# Side-chain chemistry at a minibinder interface with a bacterial pyrophosphokinase

A binder for this site had to cover hydrophobic side chains from the target's strands and helices while accommodating the amides, charges and exposed backbone around them. Burying nonpolar surface is generally favorable, whereas stripping water from a polar group is costly unless a new partner replaces it.

The target was 2-amino-4-hydroxy-6-hydroxymethyldihydropteridine pyrophosphokinase from Bacteroidales, and the binder was an 82-residue helical miniprotein. All structures and binding changes described here were computational predictions, not experimental observations.

Target sequence: MSGRNKFTDMPQPNILIIGMGSNHNAAANLEMARQELKKRYPQTVFSNVRDTEPVGFKRNTALFTNQLALLKTEDDIPAVRSFLKSLEQLAQRTAADKANEIVRLDLDILQANETIIKKEELQRSYYQDALSELPRF

Starting binder sequence: NTPWEDARIAIILVKLAAKNGVKNLDLYKRLLKILEESLKSDELTPEQRKATKEAIKIAKKMIKEVEAERKASGGEESNENQ

Modelled complex:
Amino acid sequence: MSGRNKFTDMPQPNILIIGMGSNHNAAANLEMARQELKKRYPQTVFSNVRDTEPVGFKRNTALFTNQLALLKTEDDIPAVRSFLKSLEQLAQRTAADKANEIVRLDLDILQANETIIKKEELQRSYYQDALSELPRF
Amino acid sequence: NTPWEDARIAIILVKLAAKNGVKNLDLYKRLLKILEESLKSDELTPEQRKATKEAIKIAKKMIKEVEAERKASGGEESNENQ
């Protein structure tokens, strides 16, 4: 009787919500990110992009371009995080960027399954609006 | 997507939105519709059905809260189409 649960409890894919952001070469950097995410995770769904005012920036007034992605994957969370880091590196992030408030590409896991990881970021209005664009039912 | 796959994504999104105080009425109405449609399926297990029903309650609560806030502020704007 108990052995039957192993066959019916096959692992469910991870559902991840990714925050995507850039205030420098945003169109190119976000397009690269979208293409690489679709290549690695073909079921990825993207919200529309939104240009937004920077939050908490004092040295750089450039608009951010933000977008959400919803990923479905059997990869574990560390593997996804490592992949996102590799995409940020492809955007050629430098040590001086932080001091100059330049964000070439920022890819953050905001939520994994039912676990909220970046609550404050998810509360921003542009993400609230973008959430409705993720269900494609 | 299967009925459970649809429901699971909707459950995740409705709980996320509610926990963060999201005030997007369209979002909650769309998620509610998905959850109710999934609930019509015979394919859900009792646990999946329970989780789906719980999310429906959350979505309905949030719809009421957002509608109440719009009525309170929309009483100043509600007559633009009249």

A script chose the mutations. Each variant carried a single binder mutation and was compared with the baseline, the best design up to that point.

## 1. Arg30 to Ile

Binder Arg30, in helix 2, hydrogen-bonded to the backbone of target Ser132. Predicted engagement of the target by the Ile variant waned sharply, and the mutation was discarded. No reliable binding geometry emerged. Isoleucine has no side-chain hydrogen-bond donor, so the interface, at least in its starting form, may have depended on this polar link.

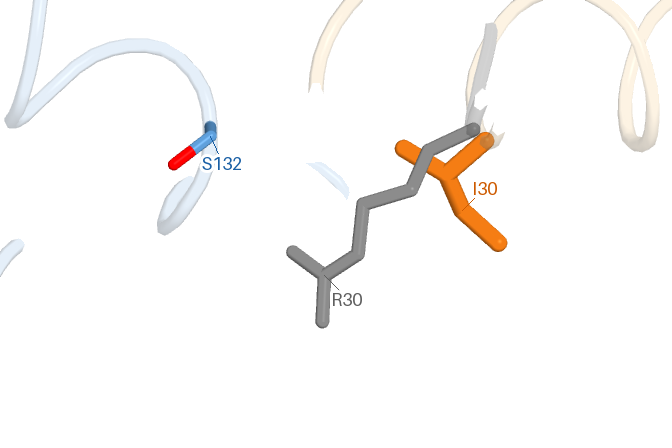
Arg30 to Ile near target Ser132, overlaid on the earlier design's pose, with the old side chain gray, the new one orange and target residues blue. Each close-up shows one of several predicted models, with close polar atoms joined by dashes; only those that persist from model to model count as bonds in the text.

## 2. Arg8 to Thr

Binder Arg8, in helix 1, rested against target Gln12 and hydrogen-bonded to target Asn113 and the Pro13 backbone. With Thr in its place, predicted binding deteriorated severely, and Arg was kept. The complex could not be modelled with confidence. The short, branched threonine probably could not reach the loop groups that arginine had bridged.

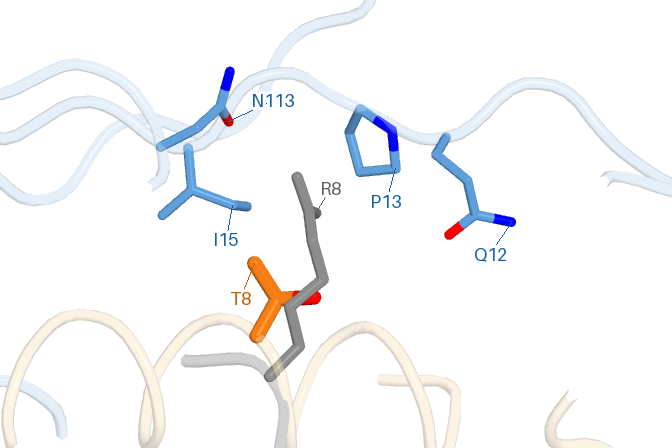
Arg8 to Thr, with target Gln12, Pro13, Ile15 and Asn113.

## 3. Asn1 to Ala

Asn1, in the binder's N-terminal loop, hydrogen-bonded to target Lys72. With Ala included, the binder was expected to underperform the baseline, which was retained. The variant's placement on the target was uncertain. A methyl group cannot accept a hydrogen bond from lysine, a loss that may have mattered in this background.

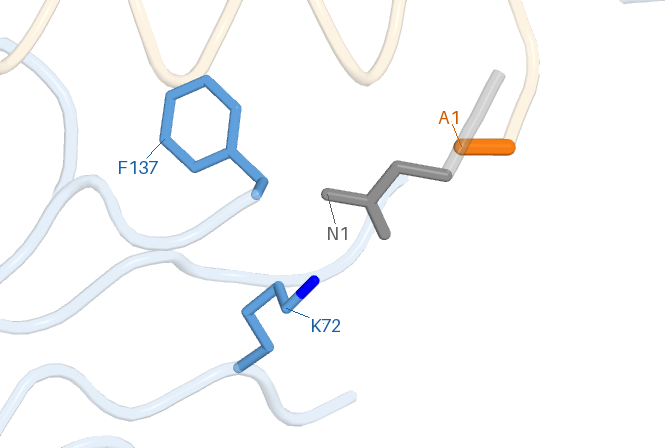
Asn1 to Ala, with target Lys72 and Phe137.

## 4. Arg8 to Ser

Serine replaced the binder arginine that linked target Gln12, Pro13 and Asn113. Computed binding was far down relative to the baseline, and the mutation was dropped. Again, no dependable pose was found. Serine is unbranched, so the shortcoming it shared with threonine was more likely a lack of reach or of the guanidinium group.

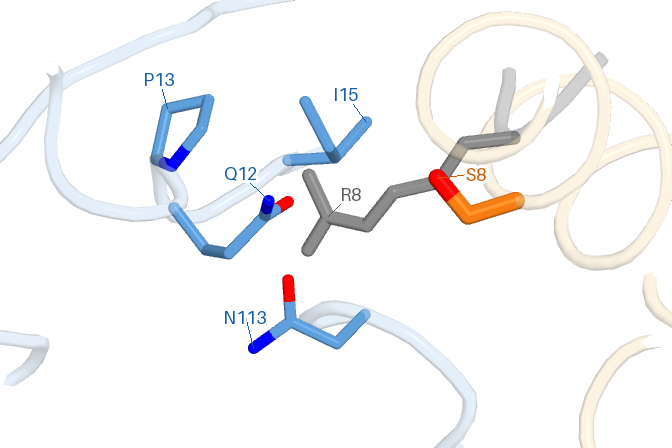
Arg8 to Ser, with target Gln12, Pro13, Ile15 and Asn113.

## 5. Val22 to Met

Val22, in the loop between binder helices 1 and 2, lay against target Gln128. Modelled engagement by the Met variant intensified greatly, and it became the baseline. Met22 kept the Gln128 contact and also reached target Leu131. Its longer, flexible side chain plausibly supplied hydrophobic packing that the interface lacked at this stage.

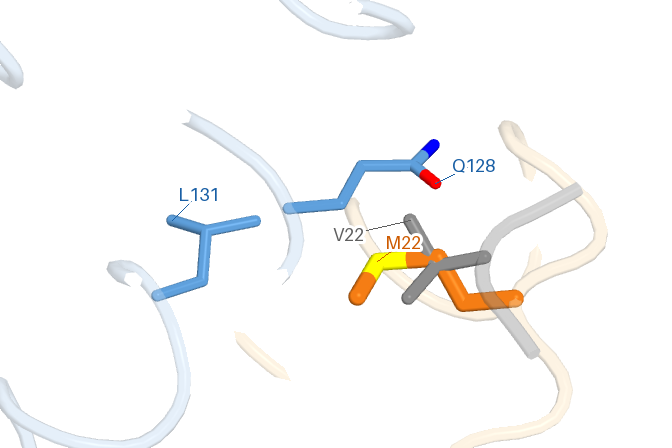
Val22 to Met, with target Gln128 and Leu131.

## 6. Lys33 to Glu

In the new baseline, Lys33 of binder helix 2 leaned on target Phe137. The prediction for Glu was that binding deteriorated, so Lys stayed. Glu33 made no persistent contact with the target. Lysine's methylene chain and positive charge both suit an aromatic ring, and the shorter, anionic glutamate was probably a poorer neighbor.

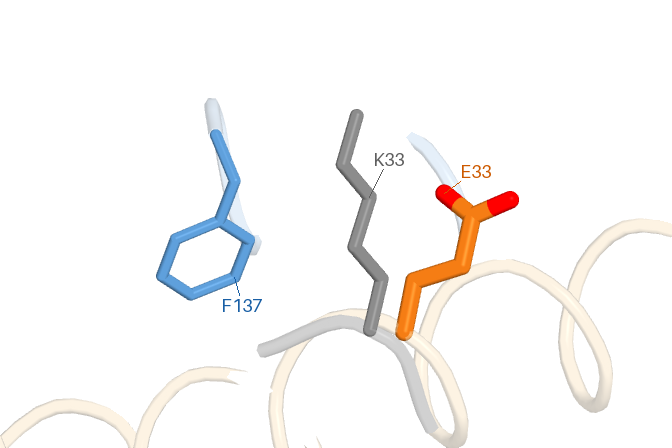
Lys33 to Glu, with target Phe137.

## 7. Arg8 to Tyr

Binder Arg8 still touched target Gln12 and hydrogen-bonded to Asn113 and the Pro13 backbone. Carrying Tyr instead, the binder was predicted to fall far short of the baseline, and the variant was set aside.

Tyr8 packed against target Phe7, Gln12 and Ile15 without hydrogen bonding, and binder Ala51 also met Phe7. Elsewhere, binder Lys15, Arg30 and Ile34 lost their respective contacts with target Glu114, Pro135 and Phe137. Together with the Thr and Ser variants, this suggested that neither a hydroxyl nor bulk could replace a long, flexible, cationic donor.

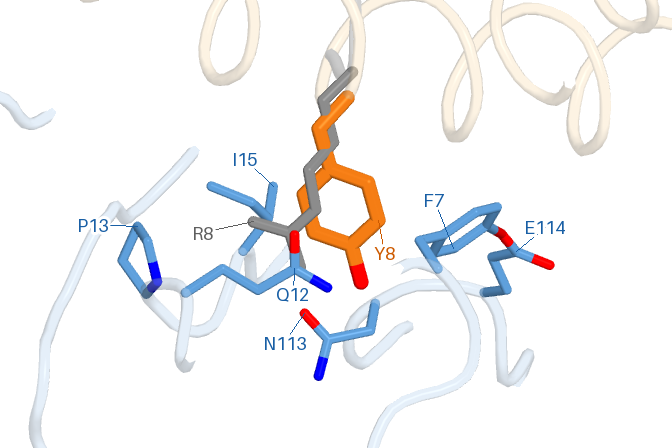
Arg8 to Tyr, with target Phe7, Gln12, Pro13, Ile15, Asn113 and Glu114.

## 8. Leu27 to Tyr

Leu27, in binder helix 2, contacted target Ser132. With Tyr there, computed binding was up on the baseline, and the mutation was carried forward. Tyr27 hydrogen-bonded to the backbone of target Leu131 and Leu134 and packed against Ser132 and Leu134. Binder Ile9 and Ile34 gained contact with target Pro135, while binder Leu31 lost it. A ring tipped with a hydroxyl may suit the end of a target helix, where backbone groups often lack partners.

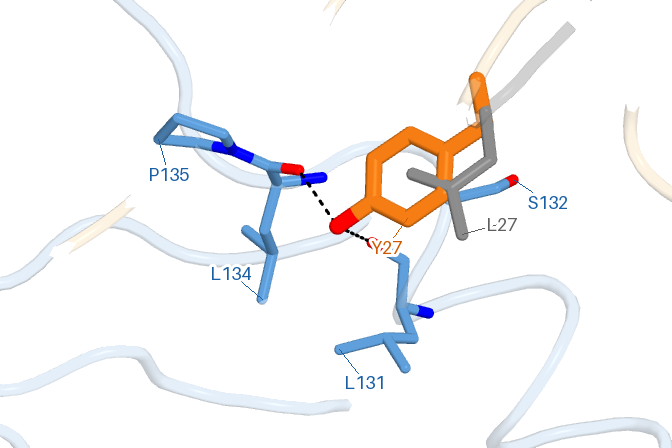
Leu27 to Tyr, with target Leu131, Ser132, Leu134 and Pro135.

## 9. Ile34 to Leu

Ile34, in binder helix 2, sat against target Pro135. Predicted engagement by the Leu variant persisted essentially unchanged, and Ile was retained. Leu34 touched target Pro135 and Phe137, and binder Lys19 gained a hydrogen bond to the target Glu114 backbone. The isomers appeared to serve equally well, with no evident return on the added contacts.

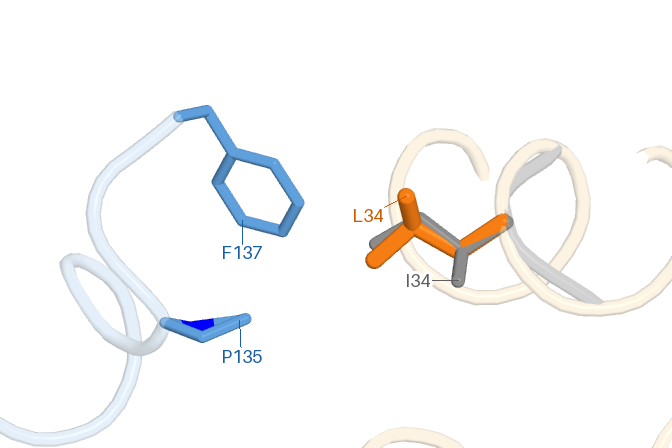
Ile34 to Leu, with target Pro135 and Phe137.

## 10. Leu16 to Ala

Leu16, in binder helix 1, nestled among target Gln111, Ile116, Leu122 and Leu131. On its replacement by Ala, predicted binding improved, and this variant became the baseline.

The binder shifted, leaving Ala16 against target Glu114. Binder Ile9 moved from target Pro135 to Phe137, and binder Ile12 and Asn20 gained contacts with target Glu114 and Ile116, respectively. Binder Arg8 lost its hydrogen bond to target Asn113, and binder Leu13 its packing with target Pro135. The smaller side chain may have let the helix settle more favorably, so leucine's extensive contacts had been a poor guide to its value.

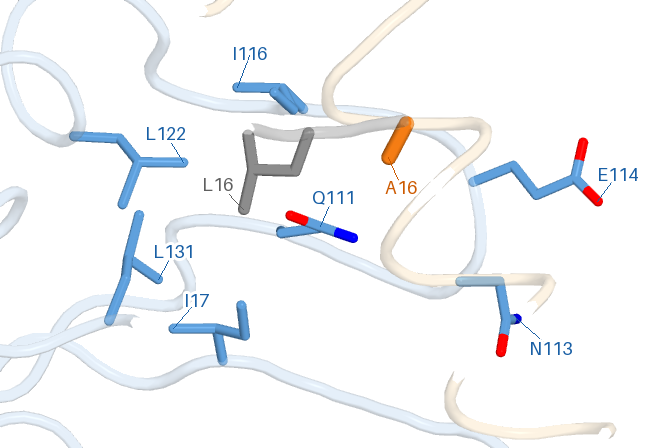
Leu16 to Ala, with target residues including Gln111, Glu114, Ile116, Leu122 and Leu131.

## 11. Met22 to Val

Binder Met22 spanned target Gln128 and Leu131. With the original Val restored, the binder was expected to track the baseline closely, and Met remained. Val22 only grazed Gln128, so the contacts did not explain the tolerance. The intervening mutations at binder positions 16 and 27 may have reduced the dependence on methionine.

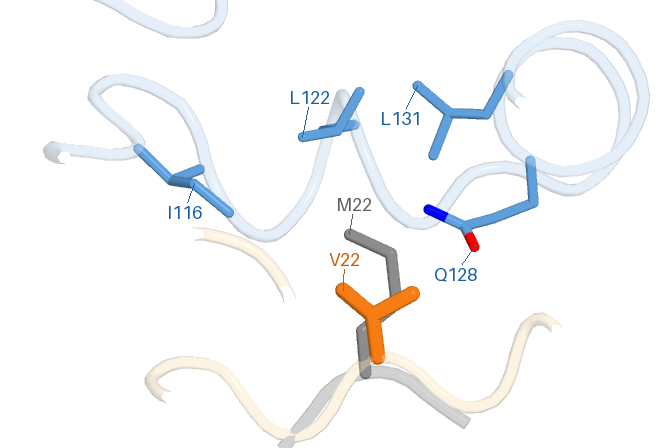
Met22 to Val, with target Ile116, Leu122, Gln128 and Leu131.

## 12. Arg30 to Lys

Binder Arg30 now lay against target Pro135 and hydrogen-bonded to its backbone. Lys left computed binding roughly flat and was not adopted. Lys30 touched target Ser132 and Pro135 and bonded to the Ser132 backbone, while binder Leu13 gained contact with target Phe137. The guanidinium group was apparently dispensable in this background.

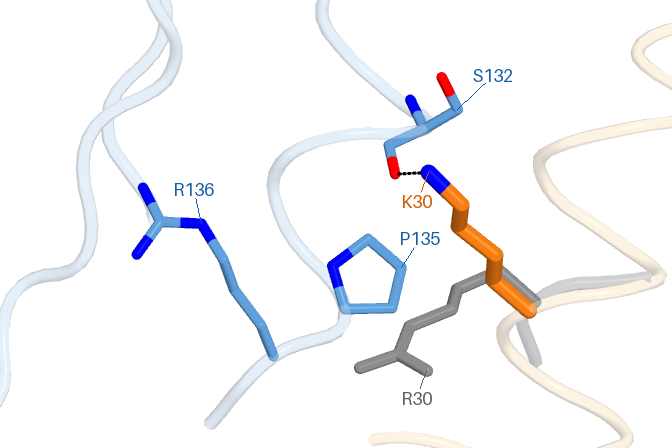
Arg30 to Lys, with target Ser132, Pro135 and Arg136.

## 13. Leu13 to Phe

Leu13, in binder helix 1, made only glancing contact with target Ile15, Ile17, Leu70, Gln111 and Pro135. Modelled engagement by the Phe variant waned, and Leu was kept. Phe13 packed against target Ile15, Ile17 and Leu70, so contacts alone did not account for the decline. The rigid ring may have crowded these strand residues.

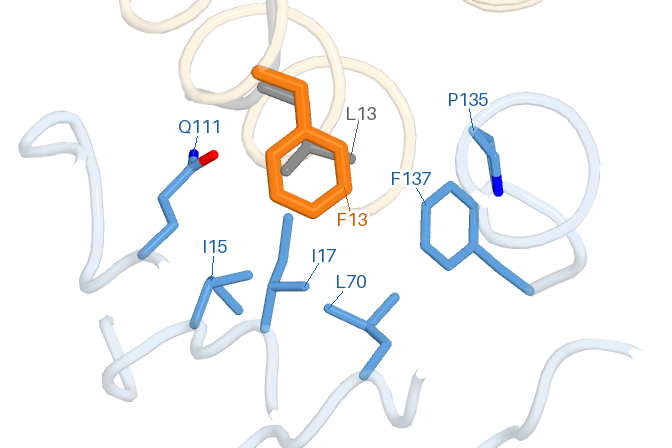
Leu13 to Phe, with target Ile15, Ile17, Leu70, Gln111, Pro135 and Phe137.

## 14. Asp6 to Glu

Asp6, in binder helix 1, bordered target Phe137. With Glu, predicted binding held about steady, and the baseline stood. Glu6 met the same ring, suggesting that an extra methylene mattered little when the charge was conserved.

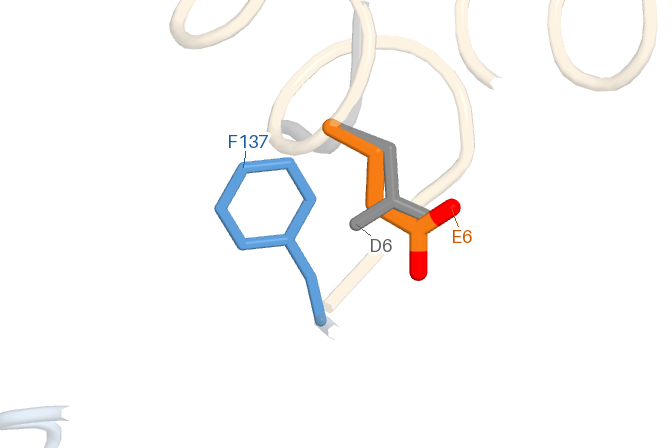
Asp6 to Glu, with target Phe137.

## 15. Arg30 to Ile

This mutation recurred in a baseline where binder Arg30 contacted target Pro135 and hydrogen-bonded to its backbone. With Ile included, the binder was predicted to stay close to the baseline, which was kept.

Ile30 merely brushed target Ser132 and Pro135. The backbone of binder Tyr27 gained a hydrogen bond to Ser132, and binder Asn1 lost its bond to target Lys72. Because the same mutation had been very costly in variant 1, the changes accepted since had probably made position 30 less critical, although none could be credited individually.

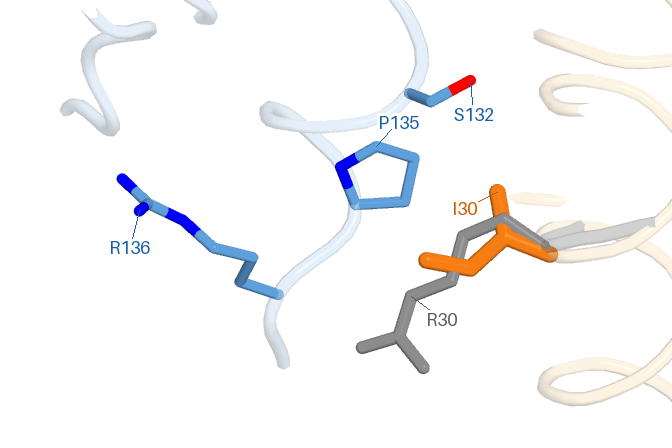
Arg30 to Ile, with target Ser132, Pro135 and Arg136.

## 16. Asn24 to Lys

Asn24, in the binder's interhelical loop, hydrogen-bonded to the backbone and side chain of target Gln128. Lys brought computed binding far below the baseline and was rejected. The pose shifted, with Lys24 lying along Gln128 and forming a salt bridge to target Asp129. That ion pair apparently could not compensate for the loss of a compact amide able to both donate and accept hydrogen bonds.

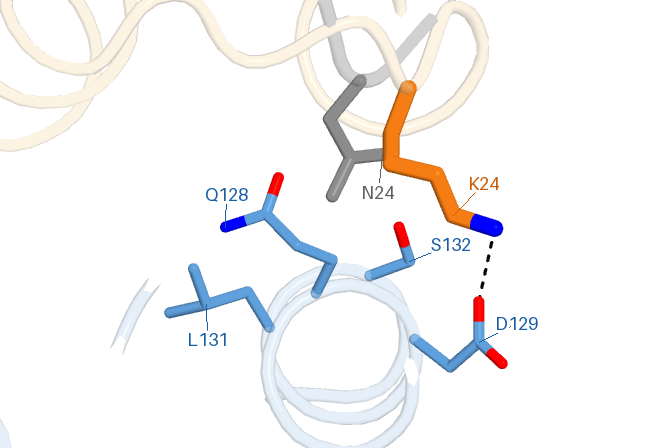
Asn24 to Lys, with target Gln128, Asp129, Leu131 and Ser132.

## 17. Ile34 to Leu

Binder Ile34 by now touched both target Pro135 and Phe137. Predicted engagement by the Leu variant was little changed, and Ile stayed. Leu34 kept the same partners. As in variant 9, this surface seemed indifferent to where the aliphatic side chain branched.

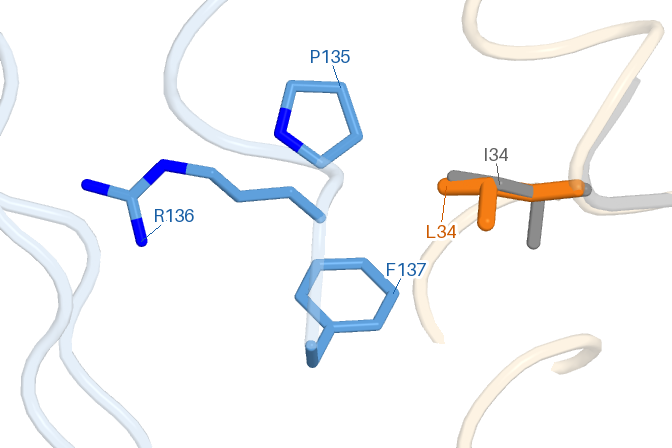
Ile34 to Leu, with target Pro135, Arg136 and Phe137.

## 18. Lys15 to Asn

Lys15, in binder helix 1, rested against target Glu114. For Asn, the prediction was that binding held roughly steady, and the baseline was retained. Asn15 kept the contact and added a hydrogen bond to Glu114, while binder Arg30 lost its bond to the target Pro135 backbone. A neutral polar side chain seemed sufficient here.

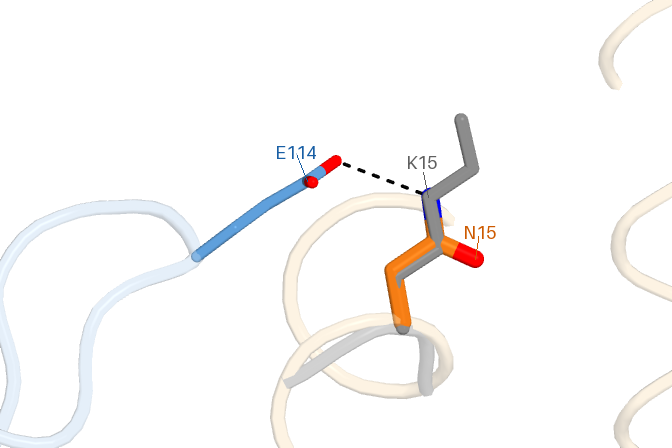
Lys15 to Asn, with target Glu114.

## 19. Met22 to Arg

Binder Met22 lay across target Gln128 and Leu131. With Arg in its place, the binder was expected to underperform the baseline by a wide margin, and Met was kept. The variant adopted a different pose, in which Arg22 hydrogen-bonded to the backbone of target Pro11 and Glu74 and formed a salt bridge with Glu74. A charge was probably unwelcome beside Leu131, where nonpolar Met and Val had both been accommodated.

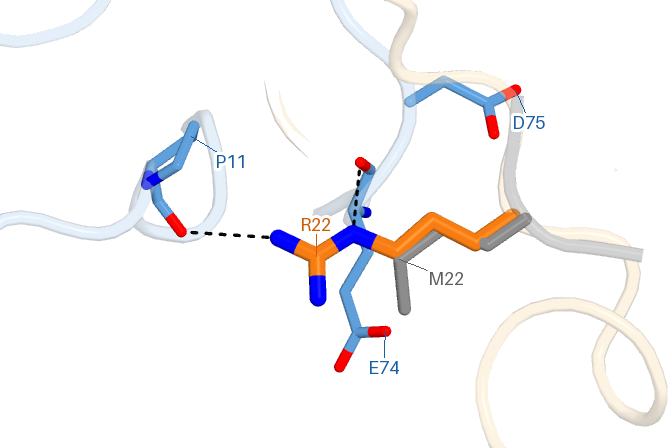
Met22 to Arg, with the old binder overlaid on the new pose near target Pro11, Glu74 and Asp75.

## The final design and the preferences of the site

The best design was variant 10, which combined Val22 to Met, Leu27 to Tyr and Leu16 to Ala. It was predicted to bind far better than the starting design, and its interface was modelled with confidence.

Final binder sequence: NTPWEDARIAIILVKAAAKNGMKNLDYYKRLLKILEESLKSDELTPEQRKATKEAIKIAKKMIKEVEAERKASGGEESNENQ

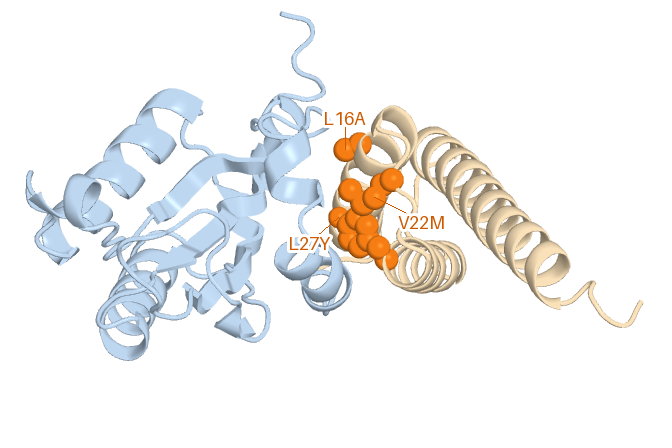
The final complex, with the target pale blue, the binder pale orange and the side chains that differ from the start as orange spheres.

The predictions favored specific polar anchors on the binder: Arg8, hydrogen-bonded to target Gln12 and the Pro13 backbone, and Asn24, bonded to target Gln128. They also favored a small residue at binder position 16, a nonpolar one at 22, and Tyr at 27. In the final model that tyrosine packed against target Leu131 and Pro135 without its earlier hydrogen bonds, so its ring may matter as much as its hydroxyl.

Aliphatic binder residues supplied further packing, with Ile9 and Ile12 (neither varied) over target Ile15, and Ile or Leu at position 34 against target Pro135 and Phe137. Binder positions 6, 15 and 30 tolerated the substitutions tried in the improved interface, although Arg30 and Asn1 had been preferred in the starting one.

The predictions argued against short or aromatic replacements for binder Arg8, a long cation at position 22 or 24, Phe at 13 and Glu at 33. Overall, they favored well-placed hydrogen bonds and nonpolar side chains sized to let the helices settle against the target.